The target is a TlpA disulfide reductase family protein from Rhodospirillales, possibly a single domain of it, and the binder is a 118-residue nanobody (VHH). All structures and outcomes here are model predictions, with no experimental confirmation.

Target sequence: MVSILTRLALGRFIHLSAFVAIAFWGATAGAAEPPKFAGISGDFSPIDPPEQIAAPKFQDKMGQPVGLDDFKGKVVVLNFWATWCPPCVAEMPALDQLQSDLGGKDFAVVAVSTDRQGIKKSAPFYRRAGIKNLSLYNDTRGSLQEAFQARSLPFTVVIDREGRLVGRIEGAAQWDSTAAKALIAHYLKGNAS

Starting nanobody: EVQLQASGGGLVQPGGSLRLSCAASGIVSSILFVSWYRQAPGKQREVVATILKTDFPLYQDSVEGRFTISRDMAKNTVYLQMNSLKPEDTAVYFCNARTRKNFLKAYWGQGTQVTVSS

Backbone model:
């Protein structure tokens, strides 16, 4: 019966040391990466460090110039789409819901139509598809699309509060999902969070 | 589940007309919209037209004014009326549908050949 007491003393001392080491390594490993977010054509691809983009202006529903600088202070989901693009059309209700759920002083979905005819194509689509929360933007010259190298549609980038590119995703995605909202929440906290 | 059957292809002279049909079966009430695509020899598949659940049509620029997409709700069938056909309209035509709950995945019909030649 003497062998049982010797094993108990060693086990308690080892547990205390392992707990301290695990806590230190766990905190270091998890701090920097955004949550995973998958779409139809691939995953959200983070850009770290964030990249400054000299983005040209695009147009609002009145045809007035709008710049990404107008959204500074917000995390932006910048989406390139067109009315002739079925996967774009398919995800628009999810983007509209994301804007309804998270839109405000800290976040915006900026859906930019690349239709060459601009508002003549995009505005009837918003009415007939029941898009209620997204503002109407157009890039009729394609210059904003080119600046982000959006070579296929739909194409979406995430812009941080400082106006920097933090990642991209090609193809349609479930933007109203818990995973999408977790991705946005990560960037809402910023680098100083 | 949605199943699609495309038909109505054929051989036609330049300037002629064809009407393609895309019959839907299964859980058709879940359909968000139906699209027609085409694939010419040696080219990638491209969208031609889309009809929303609200019957609103959307067209690729190259076919607008010549093609008309429409729907017969009673038959669960989407039509593509193709007028003023040109040799460059020669392709295999496919219909697809996207559903509300699984919009990231398209349901494809088999293709139907359209050939425009003299």
């Amino acid at each position: 019966m003497v062998s049982i007491l010797t094993r108990l003393a060693l086990g308690r001392f080892i547990h205390l040391s392992a707990f301290v080491a695990i806590a230190f390594w766990g905190a270091t490993a998890g701090a920097a990466e955004p949550p995973k977010f998958a779409g139809i054509s691939g995953d959200f691809s983070p850009i770290d460090p964030p990249e400054q983009i000299a983005a040209p202006k695009f147009q609002d529903k009145m045809g007035q110039p709008v710049g990404l600088d107008d959204f500074k202070g917000k995390v932006v989901v910048l989406n390139f789409w067109a009315t002739w693009c079925p996967p774009c059309v398919a995800e628009m209700p999810a983007l509209d819901q994301l804007q309804s759920d998270l839109g405000g002083k800290d976040f915006a979905v900026v859906a930019v139509s690349t239709d060459r005819q601009g508002i003549k194509k995009s505005a009837p689509f918003y009415r007939r598809a029941g898009i209620k929360n997204l503002s109407l933007y157009n890039d009729t010259r394609g210059s904003l699309q080119e600046a982000f190298q959006a070579r296929s549609l739909p194409f979406t980038v995430v812009i941080d509060r400082e106006g920097r590119l933090v990642g991209r995703i090609e193809g349609a995605a479930q933007w109203d999902s818990t995973a999408a909202k977790a991705l946005i929440a990560h960037y809402l906290k910023g680098n100083a969070s | 589940e949605v199943q699609l059957q495309a038909s109505g292809g054929g051989l036609v002279q330049p300037g002629g007309s064809l009407r393609l049909s895309c019959a839907a079966s299964g859980i058709v009430s879940s359909i968000l919209f139906v699209s027609w695509y085409r694939q010419a020899p040696g080219k990638q598949r491209e969208v031609v037209a889309t009809i929303l659940k609200t019957d609103f049509p959307l067209y690729q620029d190259s076919v607008e004014g010549r093609f008309t997409i429409s729907r017969d709700m009673a038959k669960n069938t989407v039509y593509l009326q193709m007028n003023s056909l040109k040799p460059e309209d020669t392709a295999v035509y496919f219909c697809n549908a996207r559903t509300r709950k699984n919009f990231l995945k398209a349901y494809w019909g088999q293709g139907t050949q359209v050939t425009v030649s003299s």

The site comprises target T83, W84 and the helical stretch from P86 to A94, a second helical patch from K121 to A129, and loop residues including I40 and A172 to D176. Residues are numbered sequentially along each chain, without an antibody numbering scheme. Each mutant is made from the running best, initially the starting nanobody, and compared with it.

## Mutant 1: F33→Y/S35→N

In the binder's CDR1, F33 lies against target P86, V89 and A90, and S35 against P86. Predicted affinity decreases sharply, and the mutant has no reliable pose. Both substitutions bring bulkier polar groups to a nonpolar surface, a possible mismatch, but their effects cannot be separated.

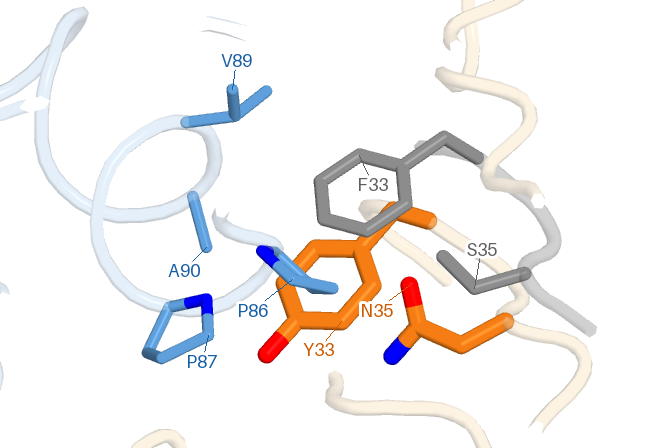
F33→Y/S35→N near target P86, P87, V89 and A90, with old side chains gray, new ones orange and target residues blue. In every panel, a dashed line is a polar contact in that particular model; a bond that most other predictions lack is treated as absent in the text.

## Mutant 2: R98→K/F103→P

In CDR3, binder R98 contacts target P87, while F103 spans A90, E91, A94, A173 and Q174. The predicted effect is negative, and the binding mode becomes uncertain. Proline removes the aromatic ring and constrains the backbone, though the lysine may also contribute.

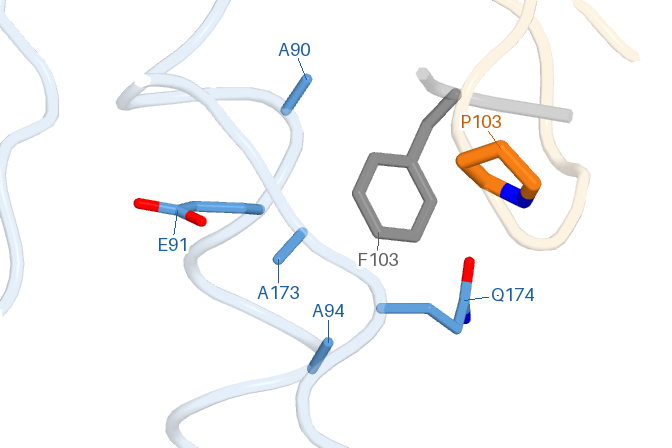
F103→P overlaid on the earlier pose, with target A90, E91, A94, A173 and Q174.

## Mutant 3: L52→F

L52, in the binder's CDR2, rests on target F125 and A129. This substitution alone brings a large decrease in predicted affinity, with no dependable placement of the nanobody. Phenylalanine is also hydrophobic, so the likely problem is its size or shape.

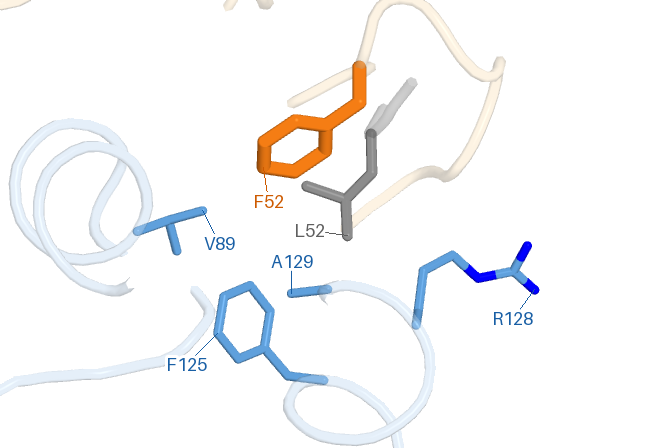
L52→F beside target V89, F125, R128 and A129.

## Mutant 4: F56→E/F103→Y

Binder F56, in CDR2, covers target P124 and R128, and F103 sits among A90, E91, A94, A173 and Q174. The predicted effect is strongly negative, and no clear pose emerges. Glutamate could in principle pair with R128, but it gives up the ring's packing surface. The share due to the tyrosine is unknown.

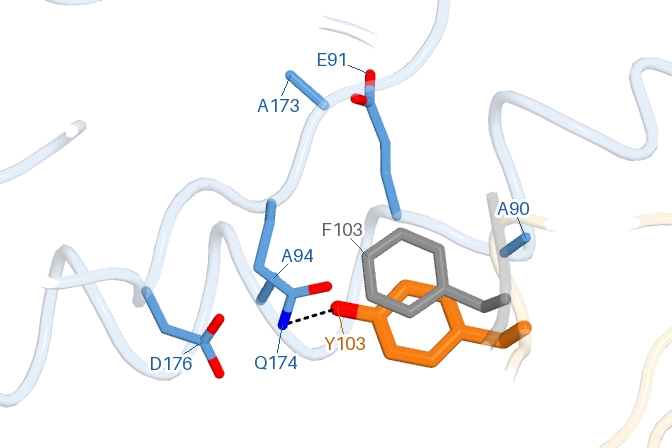
F103→Y among target A90, E91, A94, A173, Q174 and D176.

## Mutant 5: R98→K/L104→K

Binder R98 meets target P87, and L104, also in CDR3, contacts I40, A172 and A173. Predicted affinity decreases steeply, leaving the complex poorly defined. A charge on that nonpolar loop patch is plausibly costly, although the substitution at 98 confounds this reading.

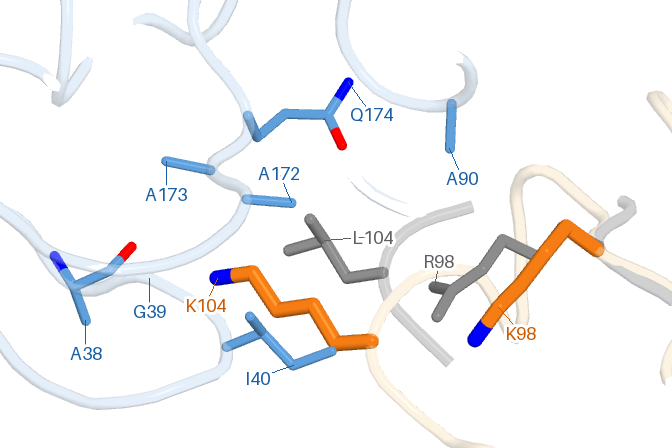
R98→K/L104→K overlaid on the earlier pose, near target I40, A90, A172, A173 and Q174.

## Mutant 6: S35→H/F56→Y

Binder S35 adjoins target P86, and F56 lies over P124 and R128. The pair has a large negative predicted effect and cannot be placed with confidence. Histidine may crowd P86, or the tyrosine hydroxyl may be poorly accommodated.

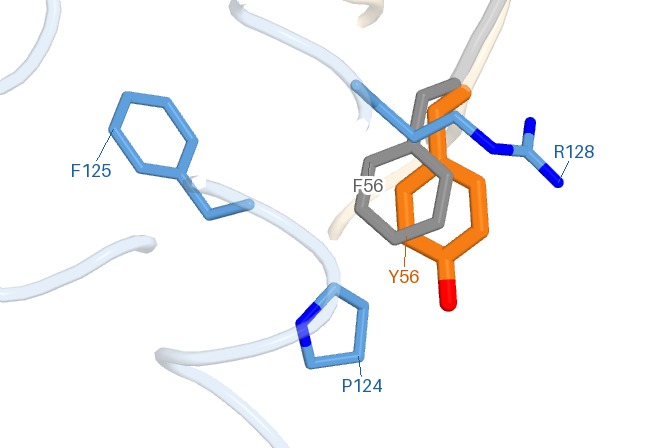
F56→Y overlaid on the earlier pose, with target P124, F125 and R128.

## Mutant 7: L58→F/L104→R

Binder L58, in CDR2, touches target T83 and F125, while L104 occupies the patch of I40, A172 and A173. A large decrease in predicted affinity follows, without a trustworthy pose. Either added bulk at 58 or another positive charge at 104 could be responsible.

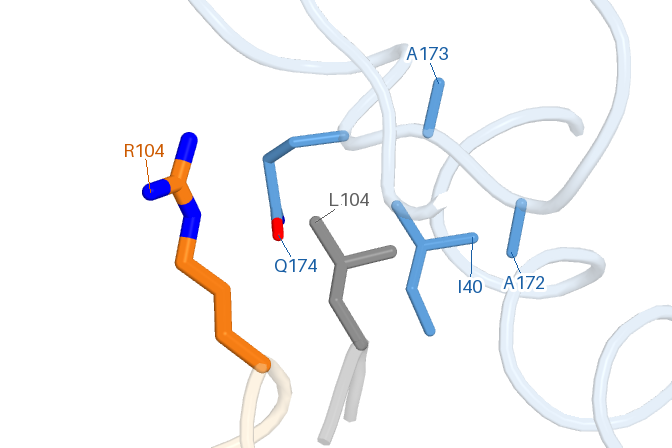
L104→R overlaid on the earlier pose, near target I40, A172, A173 and Q174.

## Mutant 8: F33→L

The ring of binder F33 contacts target P86, V89 and A90. With leucine in its place, predicted affinity increases greatly, and this mutant becomes the running best. L33 retains only the A90 contact, and neighboring binder L32 now reaches A90 too. These contacts do not account for so large a gain, but a smaller aliphatic side chain may let CDR1 settle more comfortably against the helix.

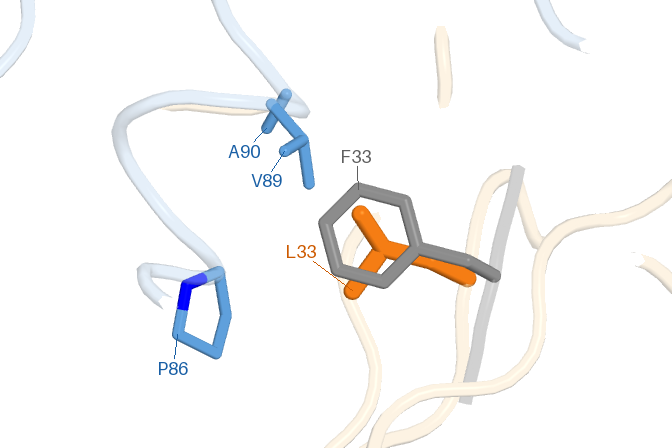
F33→L against target P86, V89 and A90.

## Mutant 9: F56→W/R98→P

On the L33 background, binder F56 still contacts target P124 and R128, and R98 contacts P87. The predicted effect is strongly negative, with the pose unresolved. Tryptophan may be too large at 56, and proline may distort the base of CDR3.

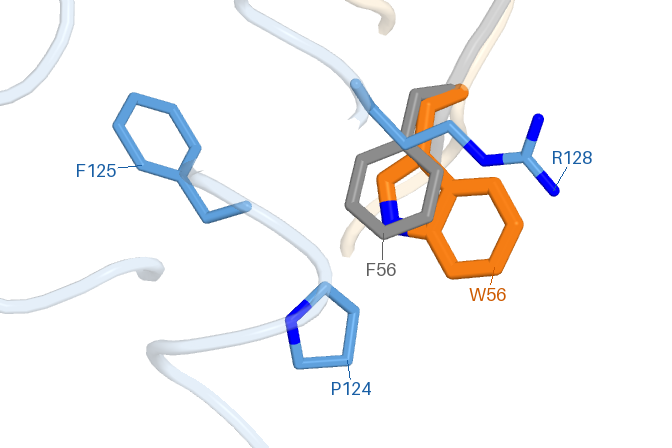
F56→W beside target P124, F125 and R128.

## Mutant 10: L52→G/L58→Y

Binder L52 and L58 both lean on target F125, and L58 also on T83. Predicted affinity decreases markedly, and no convincing complex forms in the model. Removing one leucine side chain while enlarging the other probably disrupts the fit around F125.

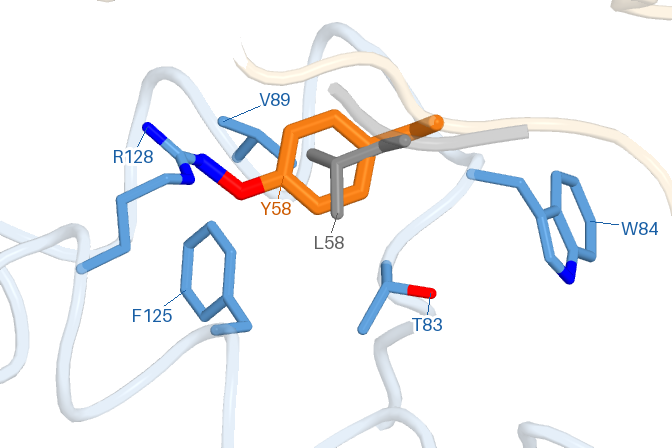
L58→Y near target T83, W84, V89, F125 and R128.

## Mutant 11: T54→I/K101→L

Binder T54, in CDR2, hydrogen bonds to the backbone of target R128 and also bonds to that residue through its own backbone. K101, in CDR3, only grazes Q174. Together the substitutions have a large negative predicted effect. I54 rests against R128 without hydrogen bonding, and L101 makes no consistent contact. Loss of the threonine's polar anchoring is the likelier cause, though it is not isolated.

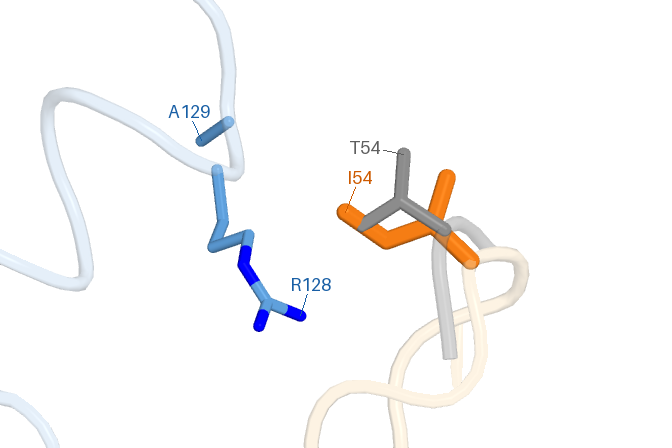
T54→I next to target R128 and A129.

## Mutant 12: F103→E

Binder F103 lies across target A90, E91, A94, A173 and Q174. Predicted affinity decreases. E103 keeps only Q174, binder L104 moves from A172 and A173 to A90 and E91, and L32 loses A90. The ring's packing apparently matters in this background, and an acid near target E91 may add repulsion.

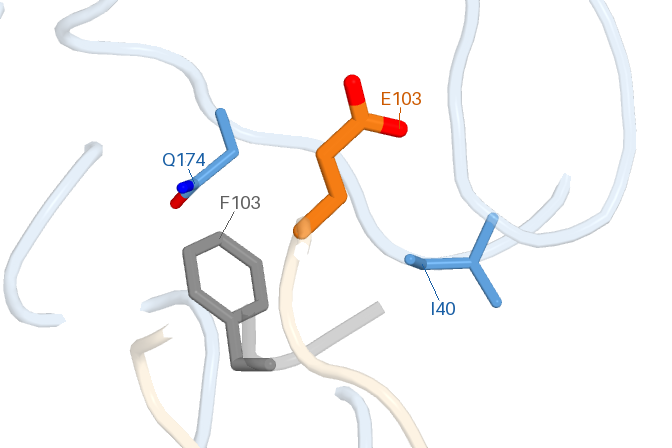
F103→E with target I40 and Q174, the old binder overlaid on the new pose.

## Mutant 13: T50→K

Binder T50, in CDR2, makes only marginal contact with target P86. The predicted effect is large and negative, and the nanobody has no well-defined position. A long, charged side chain probably fits poorly into this largely nonpolar part of the interface.

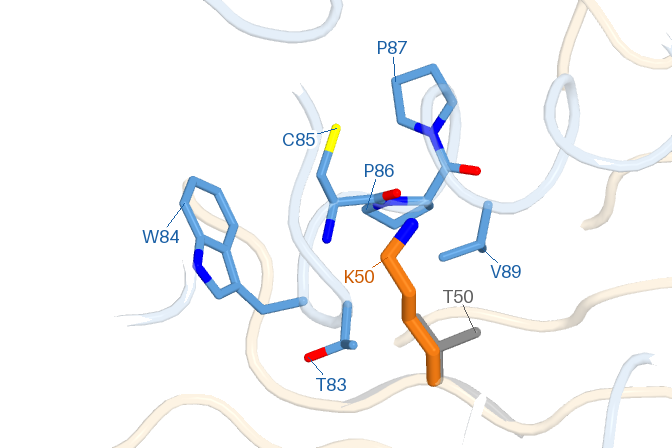
T50→K overlaid on the earlier pose, near target T83, W84, P86 and V89.

## Mutant 14: L52→I/L104→F

Binder L52 contacts target F125, and L104 contacts A172 and A173. Predicted affinity decreases sharply, with no reliable pose. Both positions remain hydrophobic, suggesting that shape matters at one or both.

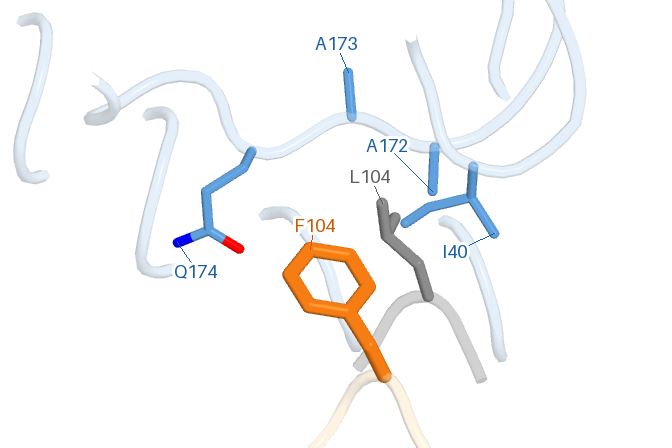
L104→F near target I40, A172, A173 and Q174.

## Mutant 15: T50→L/F56→V

Binder T50 just brushes target P86, while F56 covers P124 and R128. The outcome is a strongly negative predicted effect. L50 gains packing against W84, P86 and V89, but V56 reaches only R128, and the hydrogen bond from the backbone of binder T54 disappears. The added contacts may not offset a loosened CDR2, or the leucine may itself push the loop out of place.

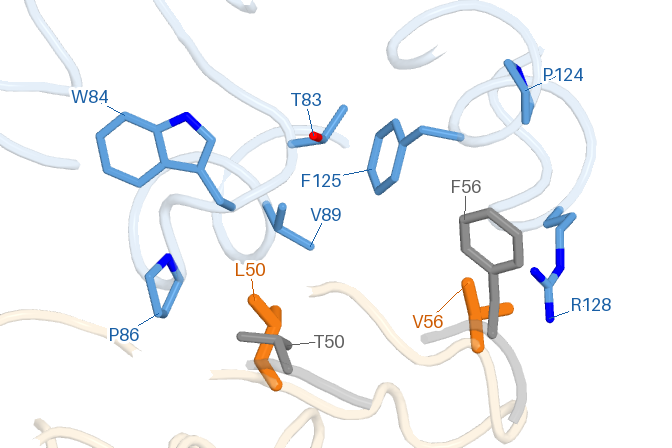
T50→L/F56→V with target W84, P86, V89, P124, F125 and R128.

## Mutant 16: L32→M/Y59→K

Binder L32, in CDR1, contacts target A90, and Y59, in CDR2, lightly touches W84 and K121. Predicted affinity increases, so both substitutions join L33 in the running best. M32 still meets A90, and K59 remains at the fringe of W84 and K121. The unchanged contacts leave the gain unexplained, and neither substitution can be credited alone.

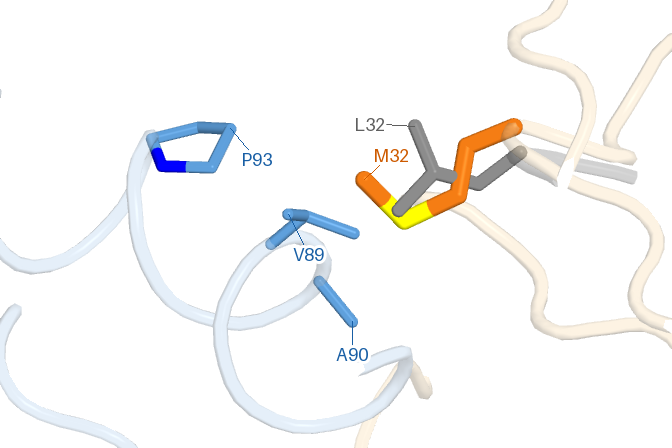
L32→M near target V89, A90 and P93.

## Mutant 17: F56→L/F103→G

Binder F56 lies on target P124 and R128, and F103 on A90, E91, A94, A173 and Q174. Removing both rings produces a large decrease in predicted affinity. L56 contacts F125 and R128, while G103 only skims I40 and Q174. Binder L33 gains V89, R98 and L104 gain A90, and L104 loses A172. These adjustments seem insufficient to replace the lost aromatic surface.

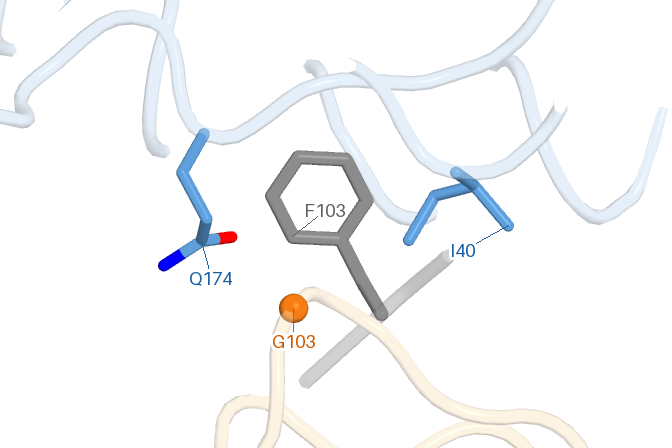
F103→G with target I40 and Q174, the old binder overlaid on the new pose.

## Mutant 18: R98→W/F103→E

Binder R98 contacts only target P87, while F103 spans A90, E91, A94, A173 and Q174. The predicted effect is positive, and both substitutions are retained. W98 bridges I40, P87, A90 and A172, whereas E103 scarcely reaches Q174. Binder L33 gains P86 and V89, L104 exchanges A172 and A173 for E91, and the salt bridge from binder E64 to target K121 is lost.

Because F103→E alone lowers predicted affinity on an earlier background, the tryptophan probably drives the gain by supplying a new aromatic anchor. It is not tested alone, however, and may depend on the space vacated by F103.

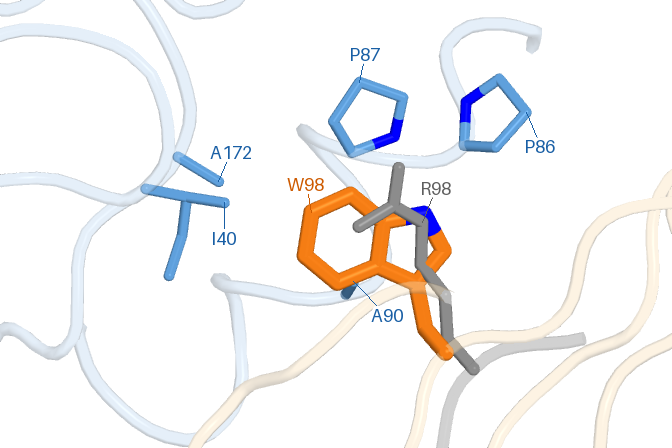
R98→W among target I40, P86, P87, A90 and A172.

## Final design

Mutant 18 is the best overall. It carries L32→M/F33→L/Y59→K/R98→W/F103→E, has a confidently modelled interface, and shows a large increase in predicted affinity over the start.

Final nanobody: EVQLQASGGGLVQPGGSLRLSCAASGIVSSIMLVSWYRQAPGKQREVVATILKTDFPLKQDSVEGRFTISRDMAKNTVYLQMNSLKPEDTAVYFCNAWTRKNELKAYWGQGTQVTVSS

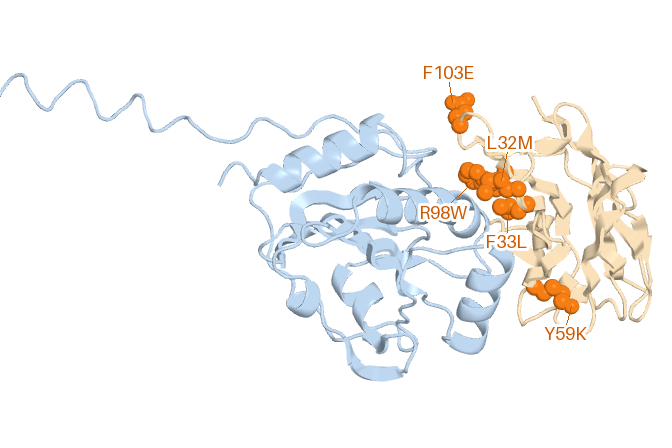
The final complex, with the target pale blue, the binder pale orange and side chains differing from the start as orange spheres.

## What the target favors

The predictions favor closely fitted, mostly nonpolar packing along target P86 to P93. Binder position 33 does better with leucine than with an aromatic ring, alongside M32 on A90 and P93. Binder S35, Y37 and V47 surround P86, with V47 also meeting W84.

At the second helix, the predictions favor keeping binder L52 and L58 against target F125, the F56 ring over P124 and R128, and T54 hydrogen bonded to R128. Every mutant altering these positions has lower predicted affinity, although only L52→F is tested singly.

In CDR3, the favored arrangement is a large aromatic anchor at 98, bridging target I40, P87, A90 and A172, supported by leucine at 104. Salt bridges from binder R100 to target D176 and from binder D61 to target K121 complete the final model.

The predictions argue against larger side chains at binder positions 35 and 50, positive charge at 104, proline at 98 or 103, and removal of the F103 ring without a replacement anchor. Most of these cautions rest on paired substitutions and are correspondingly tentative.